The target is the thioredoxin-dependent peroxiredoxin from Tropheryma whipplei.

Target sequence: MGGIVSNQVLPKGSFAPDFELVDQNGATVVLSEVAAKKDVVLFFFPLAFSGICTDELIQVRDSLDSFKSFEVFALSVDSKFTLRAYSESQGFSFALLSDFWPHGGVAKQFGAFLEDVGVASRSTFIVGKDLKIKASFFSGIHEPRDFSEIRAALAS

Starting nanobody, numbered sequentially along the chain: QVQLVESGGGLVQAGGSLRLSCAASGFTSSNYVMAWYRQAPGKEREWVAAIFVRNGVTRYADSVKGRFTISRDNAKNTVYLQMNSLKPEDTAVYYCNVEGISGGGYFEQYWGQGTQVTVSA

The predicted pose of the binder on its target:
């Protein structure tokens, strides 16, 4: 028989797929290795330098105390060079991961890729050391994420 | 069509060992996770162990770490759960599970029918 179909993003209680991506500086990040040491928050976002993305990532930057028990990554289809320029322009202290090639490949594995527009949704995943998804949240390309629900999930 | 067939359950004395098998067929993605869950009478089904098909990464629930080992036969699409140092509290129906994002972009999850493990004092 067939599987259980939920919304487009991976649901709470499922497993986060492992991935290997480079950050904005070319350093390799493997989810399973990072998660073995610390719970992880993944912020998918459409594109660097856009207004909503920038407002949200500045909010993350300015509230790092809320994330101190977590390794924080933001992910988009931008190249590592674009992400480096973005990080430097905004002073981000967390790593930005390039899902450039295969285009949106990691976002697709998380159900966080918007095929019609070719970028990631504004989806958020909290991933435990066991690689189980502790919480997941979806926001579309025009809908800012709800940080109050995200902060509540971080505290639990 | 995805099918999961468990085997290897039975009755065993505390301190003993059992090996469960789950033969899986019908899925084509290499990015699936295969897992074991268990359910004791009157309790919620709980996760036990998982193996990520693509790269062989494993994870375990705290209650079984060091006693249980999940593994996979690369050629047979079969997952195993080696259960050592069994305790009466390990008594449960054990379920094989596979989950992942399908080629159509949707989350899917499939369950076997379960195999009974009974650990006597």
């Amino acid at each position: 028989m067939g599987g259980i179909v939920s919304n487009q993003v991976l649901p709470k209680g499922s497993f986060a797929p492992d991935f290997e991506l480079v950050d904005q500086n070319g350093a390799t990040v493997v989810l399973s290795e990072v998660a073995a040491k610390k719970d992880v928050v993944l912020f998918f976002f459409p594109l660097a330098f856009s207004g909503i993305c920038t407002d949200e990532l500045i909010q993350v930057r300015d509230s790092l105390d809320s994330f101190k028990s977590f390794e924080v990554f933001a992910l988009s289809v931008d190249s590592k060079f674009t992400l480096r320029a973005y990080s430097e322009s905004q002073g981000f202290s967390f790593a930005l991961l390039s899902d450039f090639w295969p285009h949106g490949g990691v976002a697709k594995q998380f159900g966080a890729f918007l095929e019609d527009v070719g970028v990631a949704s504004r989806s958020t995943f909290i991933v435990g050391k066991d690689l189980k998804i502790k919480a997941s949240f979806f926001s579309g390309i025009h809908e800012p994420r709800d940080f109050s629900e995200i902060r509540a999930a971080l505290a639990s | 069509q995805v099918q999961l067939v468990e085997s290897g359950g039975g009755l065993v004395q505390a301190g003993g060992s059992l090996r469960l098998s789950c033969a899986a067929s019908g899925f084509t993605s290499s990015n699936y996770v295969m897992a074991w869950y268990r359910q004791a009478p009157g309790k919620e089904r709980e996760w036990v162990a998982a193996i990520f098909v693509r790269n062989g990464v494993t994870r375990y629930a705290d209650s079984v770490k060091g006693r249980f080992t999940i593994s996979r036969d690369n050629a047979k699409n079969t997952v195993y759960l080696q259960m050592n140092s069994l305790k009466p509290e390990d008594t449960a129906v054990y379920y094989c599970n596979v989950e992942g994002i399908s080629g159509g972009g949707y989350f899917e999850q499939y369950w076997g029918q379960g195999t009974q493990v009974t650990v006597s004092a």

All structures and binding effects here are predicted by computation, not measured at the bench.

## Mutant 1: V33Y + Y110F

With V33Y + Y110F, the binder is predicted to bind far less readily than the starting design, which remains the parent. Binder V33, in CDR1, sits against target F15, while Y110 in CDR3 has no consistent contact. The mutant cannot be placed reliably on the target. Tyrosine may be too bulky beside F15, but the swaps aren't tested separately.

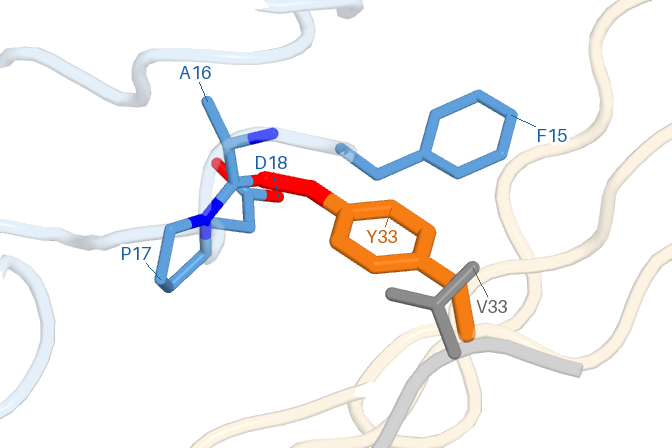
V33Y beside target F15, A16, P17 and D18, with the old side chain gray, the new one orange and the target blue. In every panel, a dashed line is a polar contact in that particular model; some don't hold up in repeat predictions, and the text doesn't count them.

## Mutant 2: R59N + I101F

The expected effect of R59N + I101F on affinity is strongly detrimental. In the parent, CDR2's R59 hydrogen-bonds to the backbone of target S32 and K129 and lies against D130 and L131. CDR3's I101 touches target L10 and Q109. Asparagine lacks arginine's reach and phenylalanine needs extra room, so either could explain why no dependable binding mode emerges.

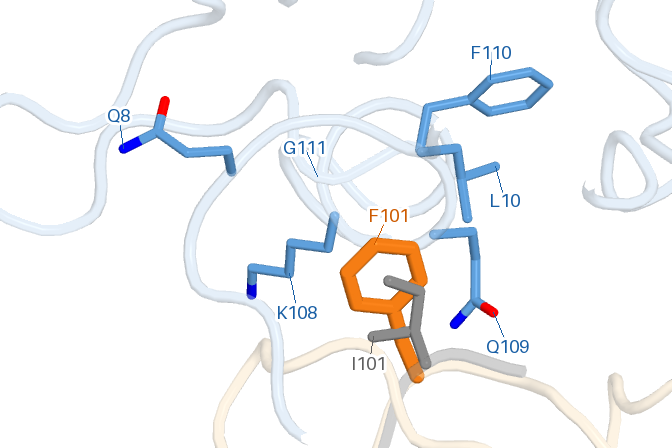
I101F near target Q8, L10 and K108 through G111.

## Mutant 3: I101V + Y106Q

The modelled interface for I101V + Y106Q is likely better than the parent's, and this becomes the new parent. Valine, one carbon smaller, keeps the hydrophobic contact with target L10 and gives up target Q109. Binder position 106, also in CDR3, has no steady contact as either residue. Nothing is added, so the contacts don't explain the gain.

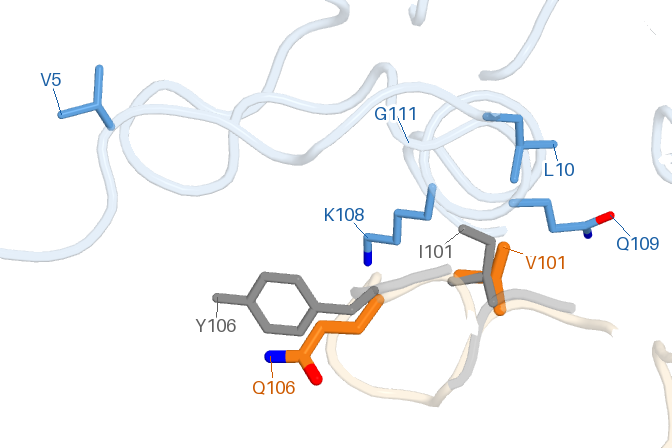
I101V + Y106Q with target V5, L10, K108, Q109 and G111.

## Mutant 4: V33P + E99D

Carrying V33P + E99D, the binder is predicted to bind much less readily, and its placement becomes uncertain. CDR3's E99 normally rests on target S14 and F15 and hydrogen-bonds to the F15 backbone. Aspartate shortens that side chain, while proline removes a backbone NH and constrains binder position 33. Both swaps border target F15, and either could disturb it.

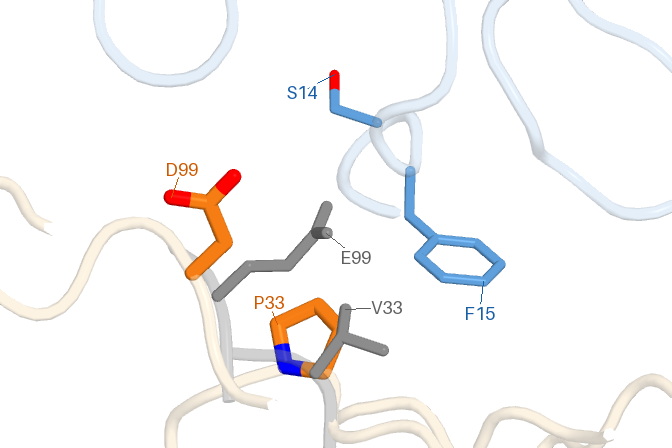
V33P + E99D, overlaid on the parent's pose, beside target S14 and F15.

## Mutant 5: Q109E

For Q109E, in the binder's CDR3, the computed effect on affinity is detrimental. The original glutamine has no regular partner. The glutamate forms a backbone-to-backbone hydrogen bond with target G3, binder Q106 meets target I4, and binder F107 gains packing and a backbone bond with target V5. These additions along the target's N-terminus don't account for the decline, but they show that more contacts need not mean a better design.

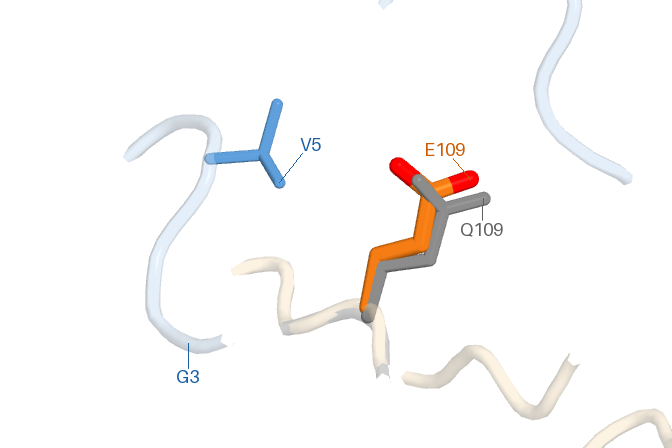
Binder swap Q109E next to target G3 and V5.

## Mutant 6: R59M + V101F

R59M + V101F gives a predicted interface far worse than the parent's. Methionine still lies against target D130 and L131 but cannot make arginine's backbone hydrogen bonds, and binder V57 loses target S32. Phenylalanine spreads from target L10 onto Q8, Q109, F110 and G111, while binder Q106 and F107 again reach the target's N-terminus. My guess is that the lost hydrogen bonds outweigh the added packing, though the ring could also be costly.

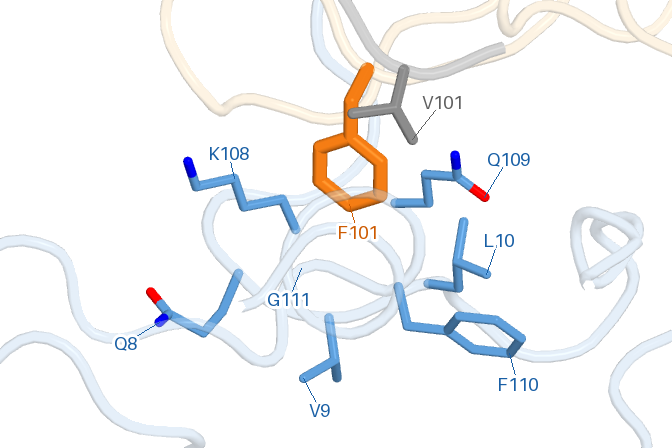
V101F among target Q8 through L10 and K108 through G111.

## Mutant 7: V33R + F107I

With V33R + F107I, the binder is expected to engage the target far less readily. CDR3's F107 lies across target L10, P11 and S14, and isoleucine replaces its flat ring with a smaller, branched shape. Arginine puts a long, charged chain where valine met target F15. Both are plausible liabilities, and the modelled complex is too uncertain to tell them apart.

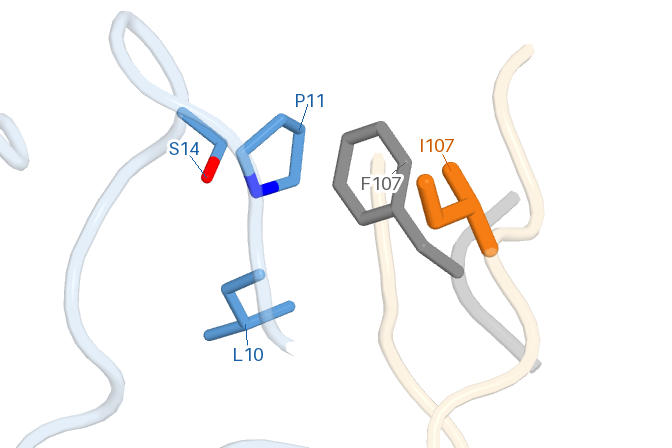
F107I, overlaid on the parent's pose, with target L10, P11 and S14.

## Mutant 8: V33A + F107Y

The predicted effect of V33A + F107Y on affinity is heavily detrimental. Yet the partners are unchanged: alanine still touches target F15, and tyrosine covers target L10, P11 and S14. Alanine may fill the space too loosely, or tyrosine's hydroxyl may be unwelcome. This pair alone can't settle which.

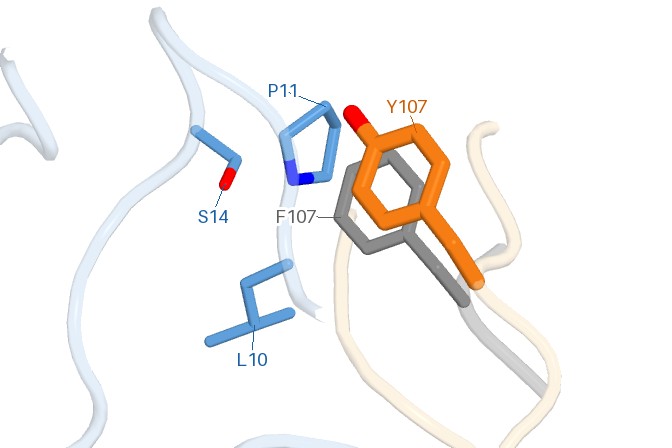
F107Y against target L10, P11 and S14.

## Mutant 9: N31D + V101I

The computed interface for N31D + V101I is likely worse than the parent's. Aspartate at CDR1 position 31 keeps asparagine's hydrogen bond to target Q109 but adds a negative charge. The restored isoleucine touches target Q109 again, alongside L10. Together with mutant 3, this suggests valine suits binder position 101 better, although both comparisons include a second swap.

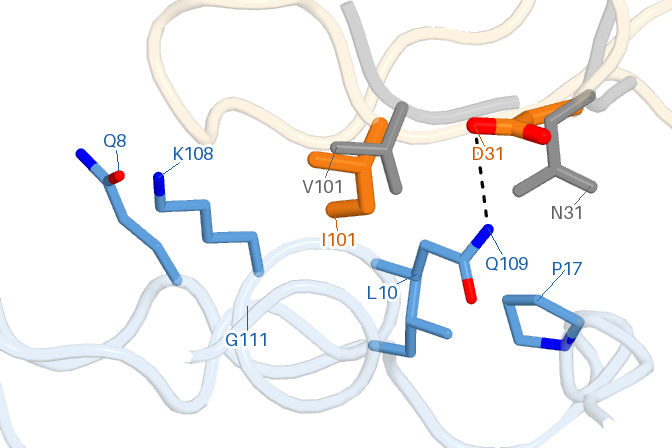
N31D + V101I with target Q8, L10, P17, K108, Q109 and G111.

## Mutant 10: E99Q + G103P

With E99Q + G103P, the binder is predicted to bind about as before, so the parent stays. Glutamine has glutamate's length and keeps both the packing on target S14 and F15 and the F15 backbone bond, suggesting that the charge is dispensable. CDR3 position 103 has no stable contact as glycine or proline. Binder Y110 picks up target G2, without evident benefit.

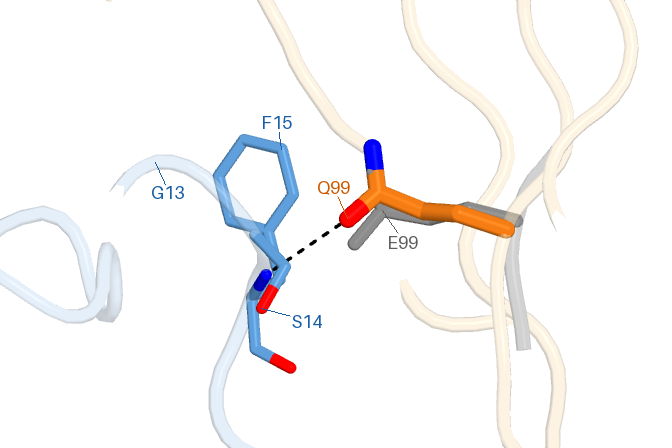
E99Q alongside target G13, S14 and F15.

## Mutant 11: F107Y

Essentially no effect on affinity is expected from F107Y alone, and it isn't kept. The ring covers target L10, P11 and S14 with or without the hydroxyl. That points to V33A as the problem in mutant 8, presumably because alanine loses the two methyl groups that let valine fit closely against target F15.

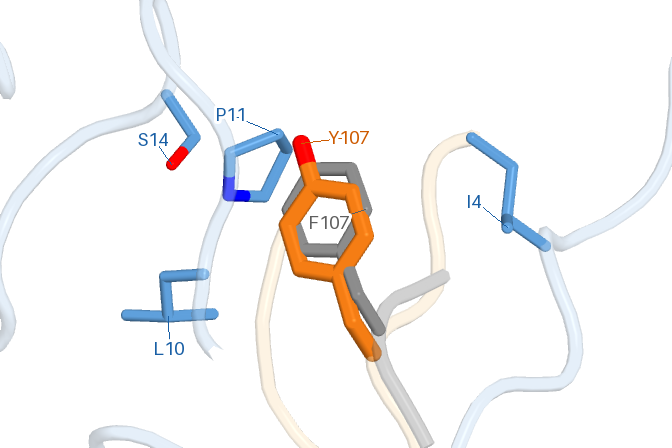
F107Y with target I4, L10, P11 and S14.

## Mutant 12: R59L + F107Y

R59L + F107Y is predicted to leave the interface far worse than the parent's, with no trustworthy binding arrangement. Since F107Y alone is tolerated, leucine is the likely cause. It offers hydrophobic surface, but has no side-chain donors to replace arginine's bonds to the backbone of target S32 and K129.

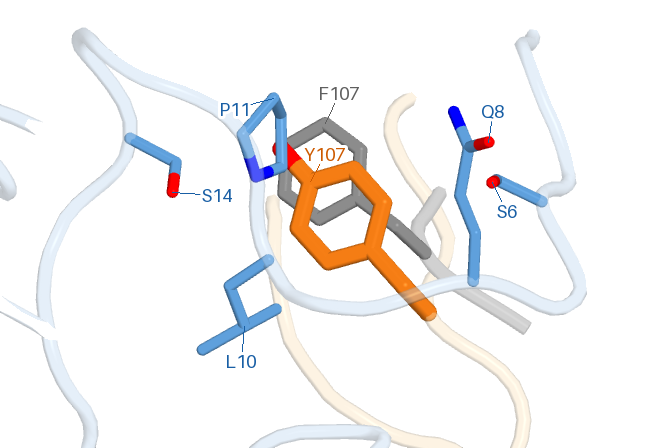
F107Y near target S6, Q8, L10, P11 and S14.

## Mutant 13: R59K

With R59K, the binder is predicted to bind far less readily. Lysine retains the positive charge, the packing on target D130 and L131, and the bond to the K129 backbone, but loses the bond to target S32. Charge alone therefore seems insufficient. Arginine's broad guanidinium group can bridge two separate backbone sites, which lysine's single amine fails to do here.

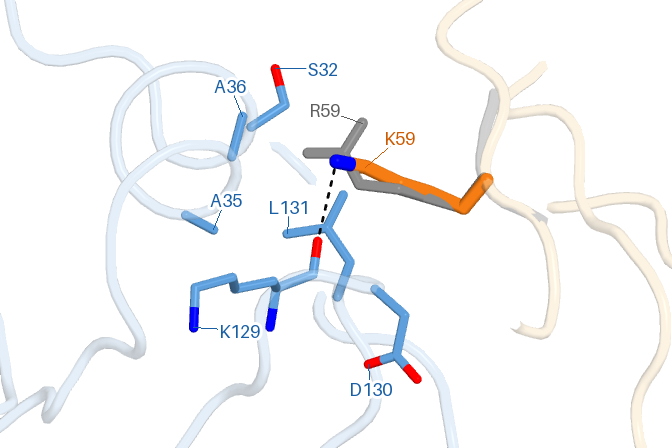
R59K among target S32, A35, A36, K129, D130 and L131.

## Mutant 14: R54N + R59S

The modelled effect of R54N + R59S on affinity is severely detrimental, and the binder finds no convincing position. In the parent, CDR2's R54 hydrogen-bonds to the backbone of target D18. Both replacements are much shorter than arginine, and serine is unlikely to span target S32 and K129. Given the other swaps at binder position 59, R59S could explain the drop alone, leaving R54N unresolved.

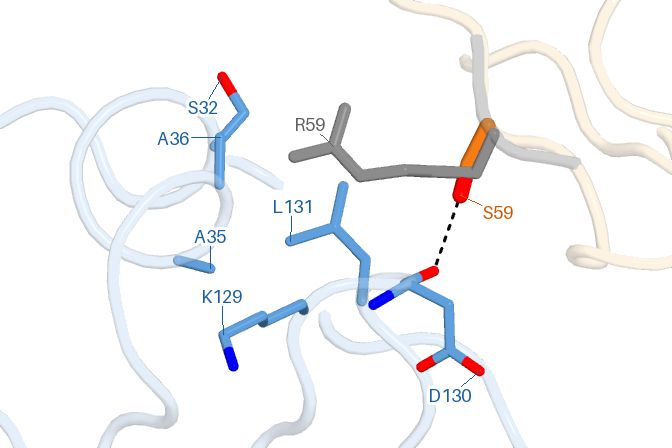
R59S with target S32, A35, A36, K129, D130 and L131.

## Mutant 15: S30G + Q106E

The predicted interface for S30G + Q106E is about equal to the parent's, and neither swap is carried forward. Binder positions 30 in CDR1 and 106 in CDR3 make no lasting target contact before or after. That probably explains why losing a small side chain and adding a charge matter so little.

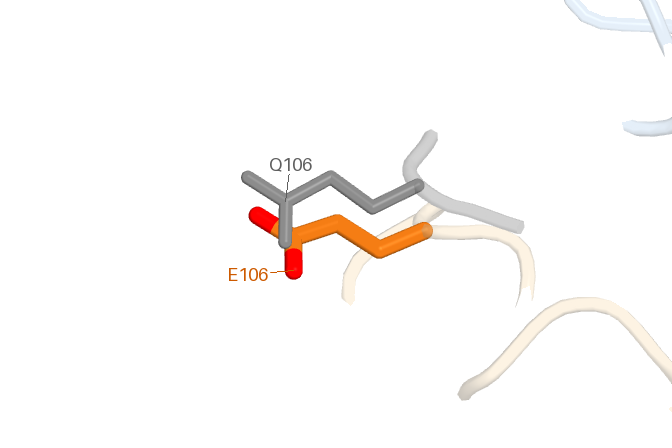
Q106E, with no target residue close enough to be drawn.

## Mutant 16: F52Q

With F52Q, the binder is predicted to bind more readily, making this the new parent. The CDR2 phenylalanine packed against target F15 and L131. Glutamine instead hydrogen-bonds to the backbone of target A16 and D18 and rests against P17 and D18. Binder V101 also gains target G111, and binder F107 gains target Q8.

An amide can both donate and accept hydrogen bonds, so it likely satisfies backbone groups that the ring could not. Meanwhile, binder V33 and framework W47 still cover target F15.

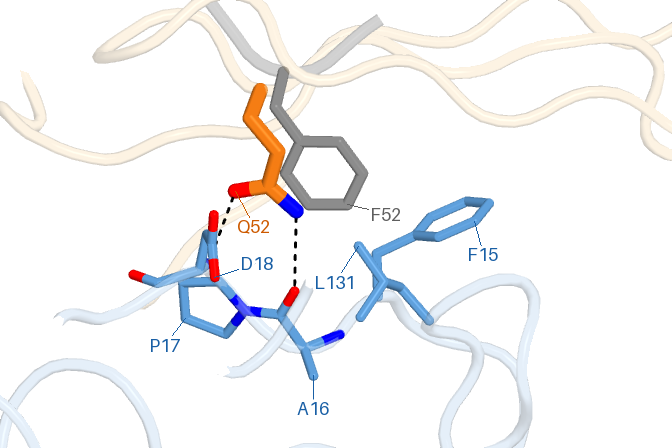
F52Q beside target F15 through D18 and L131.

## Mutant 17: E99D

The expected effect of E99D on affinity is strongly detrimental, and the complex can no longer be modelled with confidence. Aspartate keeps the charge but is one methylene shorter, probably too short to hold the bond to the target F15 backbone while packing on S14 and F15. Since full-length glutamine was tolerated, reach looks like the requirement. This swap may also have been enough to sink mutant 4.

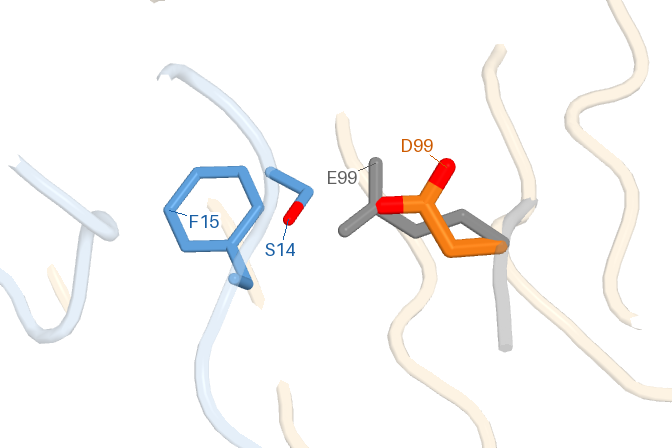
E99D, overlaid on the parent's pose, near target S14 and F15.

## Mutant 18: E99Q + F107Y

The computed interface for E99Q + F107Y is likely better than the parent's, and both swaps are kept. Glutamine preserves glutamate's contacts with target S14 and F15, including the backbone bond. Tyrosine holds target L10, P11 and S14 but lets go of Q8. The contacts don't explain the improvement. Both swaps appeared in roughly neutral mutants before F52Q, so the benefit may depend on that background or on their pairing.

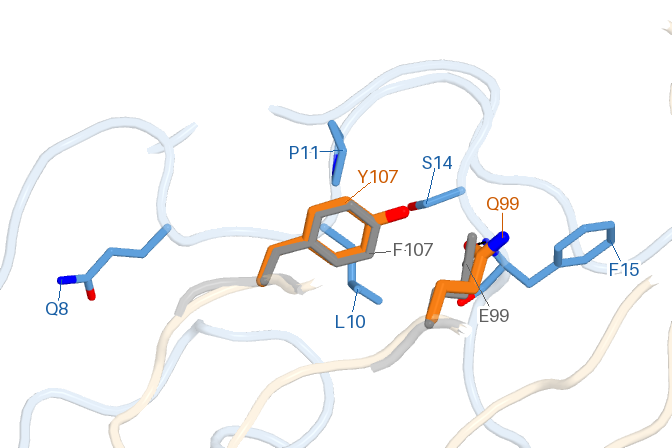
E99Q + F107Y with target Q8, L10, P11, S14 and F15.

## What this target wants

The best design overall is mutant 18, which carries F52Q + E99Q + I101V + Y106Q + F107Y. Its interface is modelled with confidence, and it is predicted to bind far better than the starting design.

Final sequence: QVQLVESGGGLVQAGGSLRLSCAASGFTSSNYVMAWYRQAPGKEREWVAAIQVRNGVTRYADSVKGRFTISRDNAKNTVYLQMNSLKPEDTAVYYCNVQGVSGGGQYEQYWGQGTQVTVSA

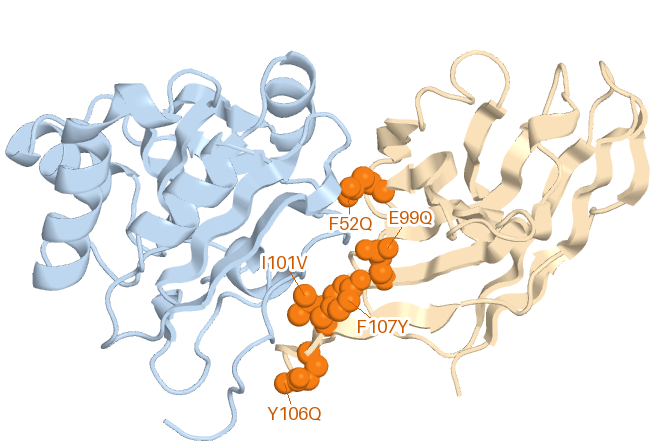
The whole final complex, with the target pale blue, the binder pale orange and the side chains changed from the start as orange spheres.

The predictions favor a close hydrophobic fit around target F15, supplied by binder V33, W47 and A50, with side chains that reach the target's backbone nearby. On the binder, that means arginine at 59 to bridge target S32 and K129, glutamine at 52 for target A16 and D18, and glutamine or glutamate at 99 for target F15.

Around target L10, they favor a compact valine at binder position 101 and an aromatic ring at 107, though the evidence comes mostly from paired swaps. Binder N31, N55 and V57 complete the interface at target Q109, D18 and S32, respectively.

The changes to avoid, by these predictions, are replacing binder R59, even with lysine, shortening position 99 and shrinking V33. Every other replacement tried at 33 also appears only in much poorer mutants. Extra contacts with the target's N-terminus bring no predicted gain in these mutants, so the fit around F15 and the backbone hydrogen bonds deserve priority.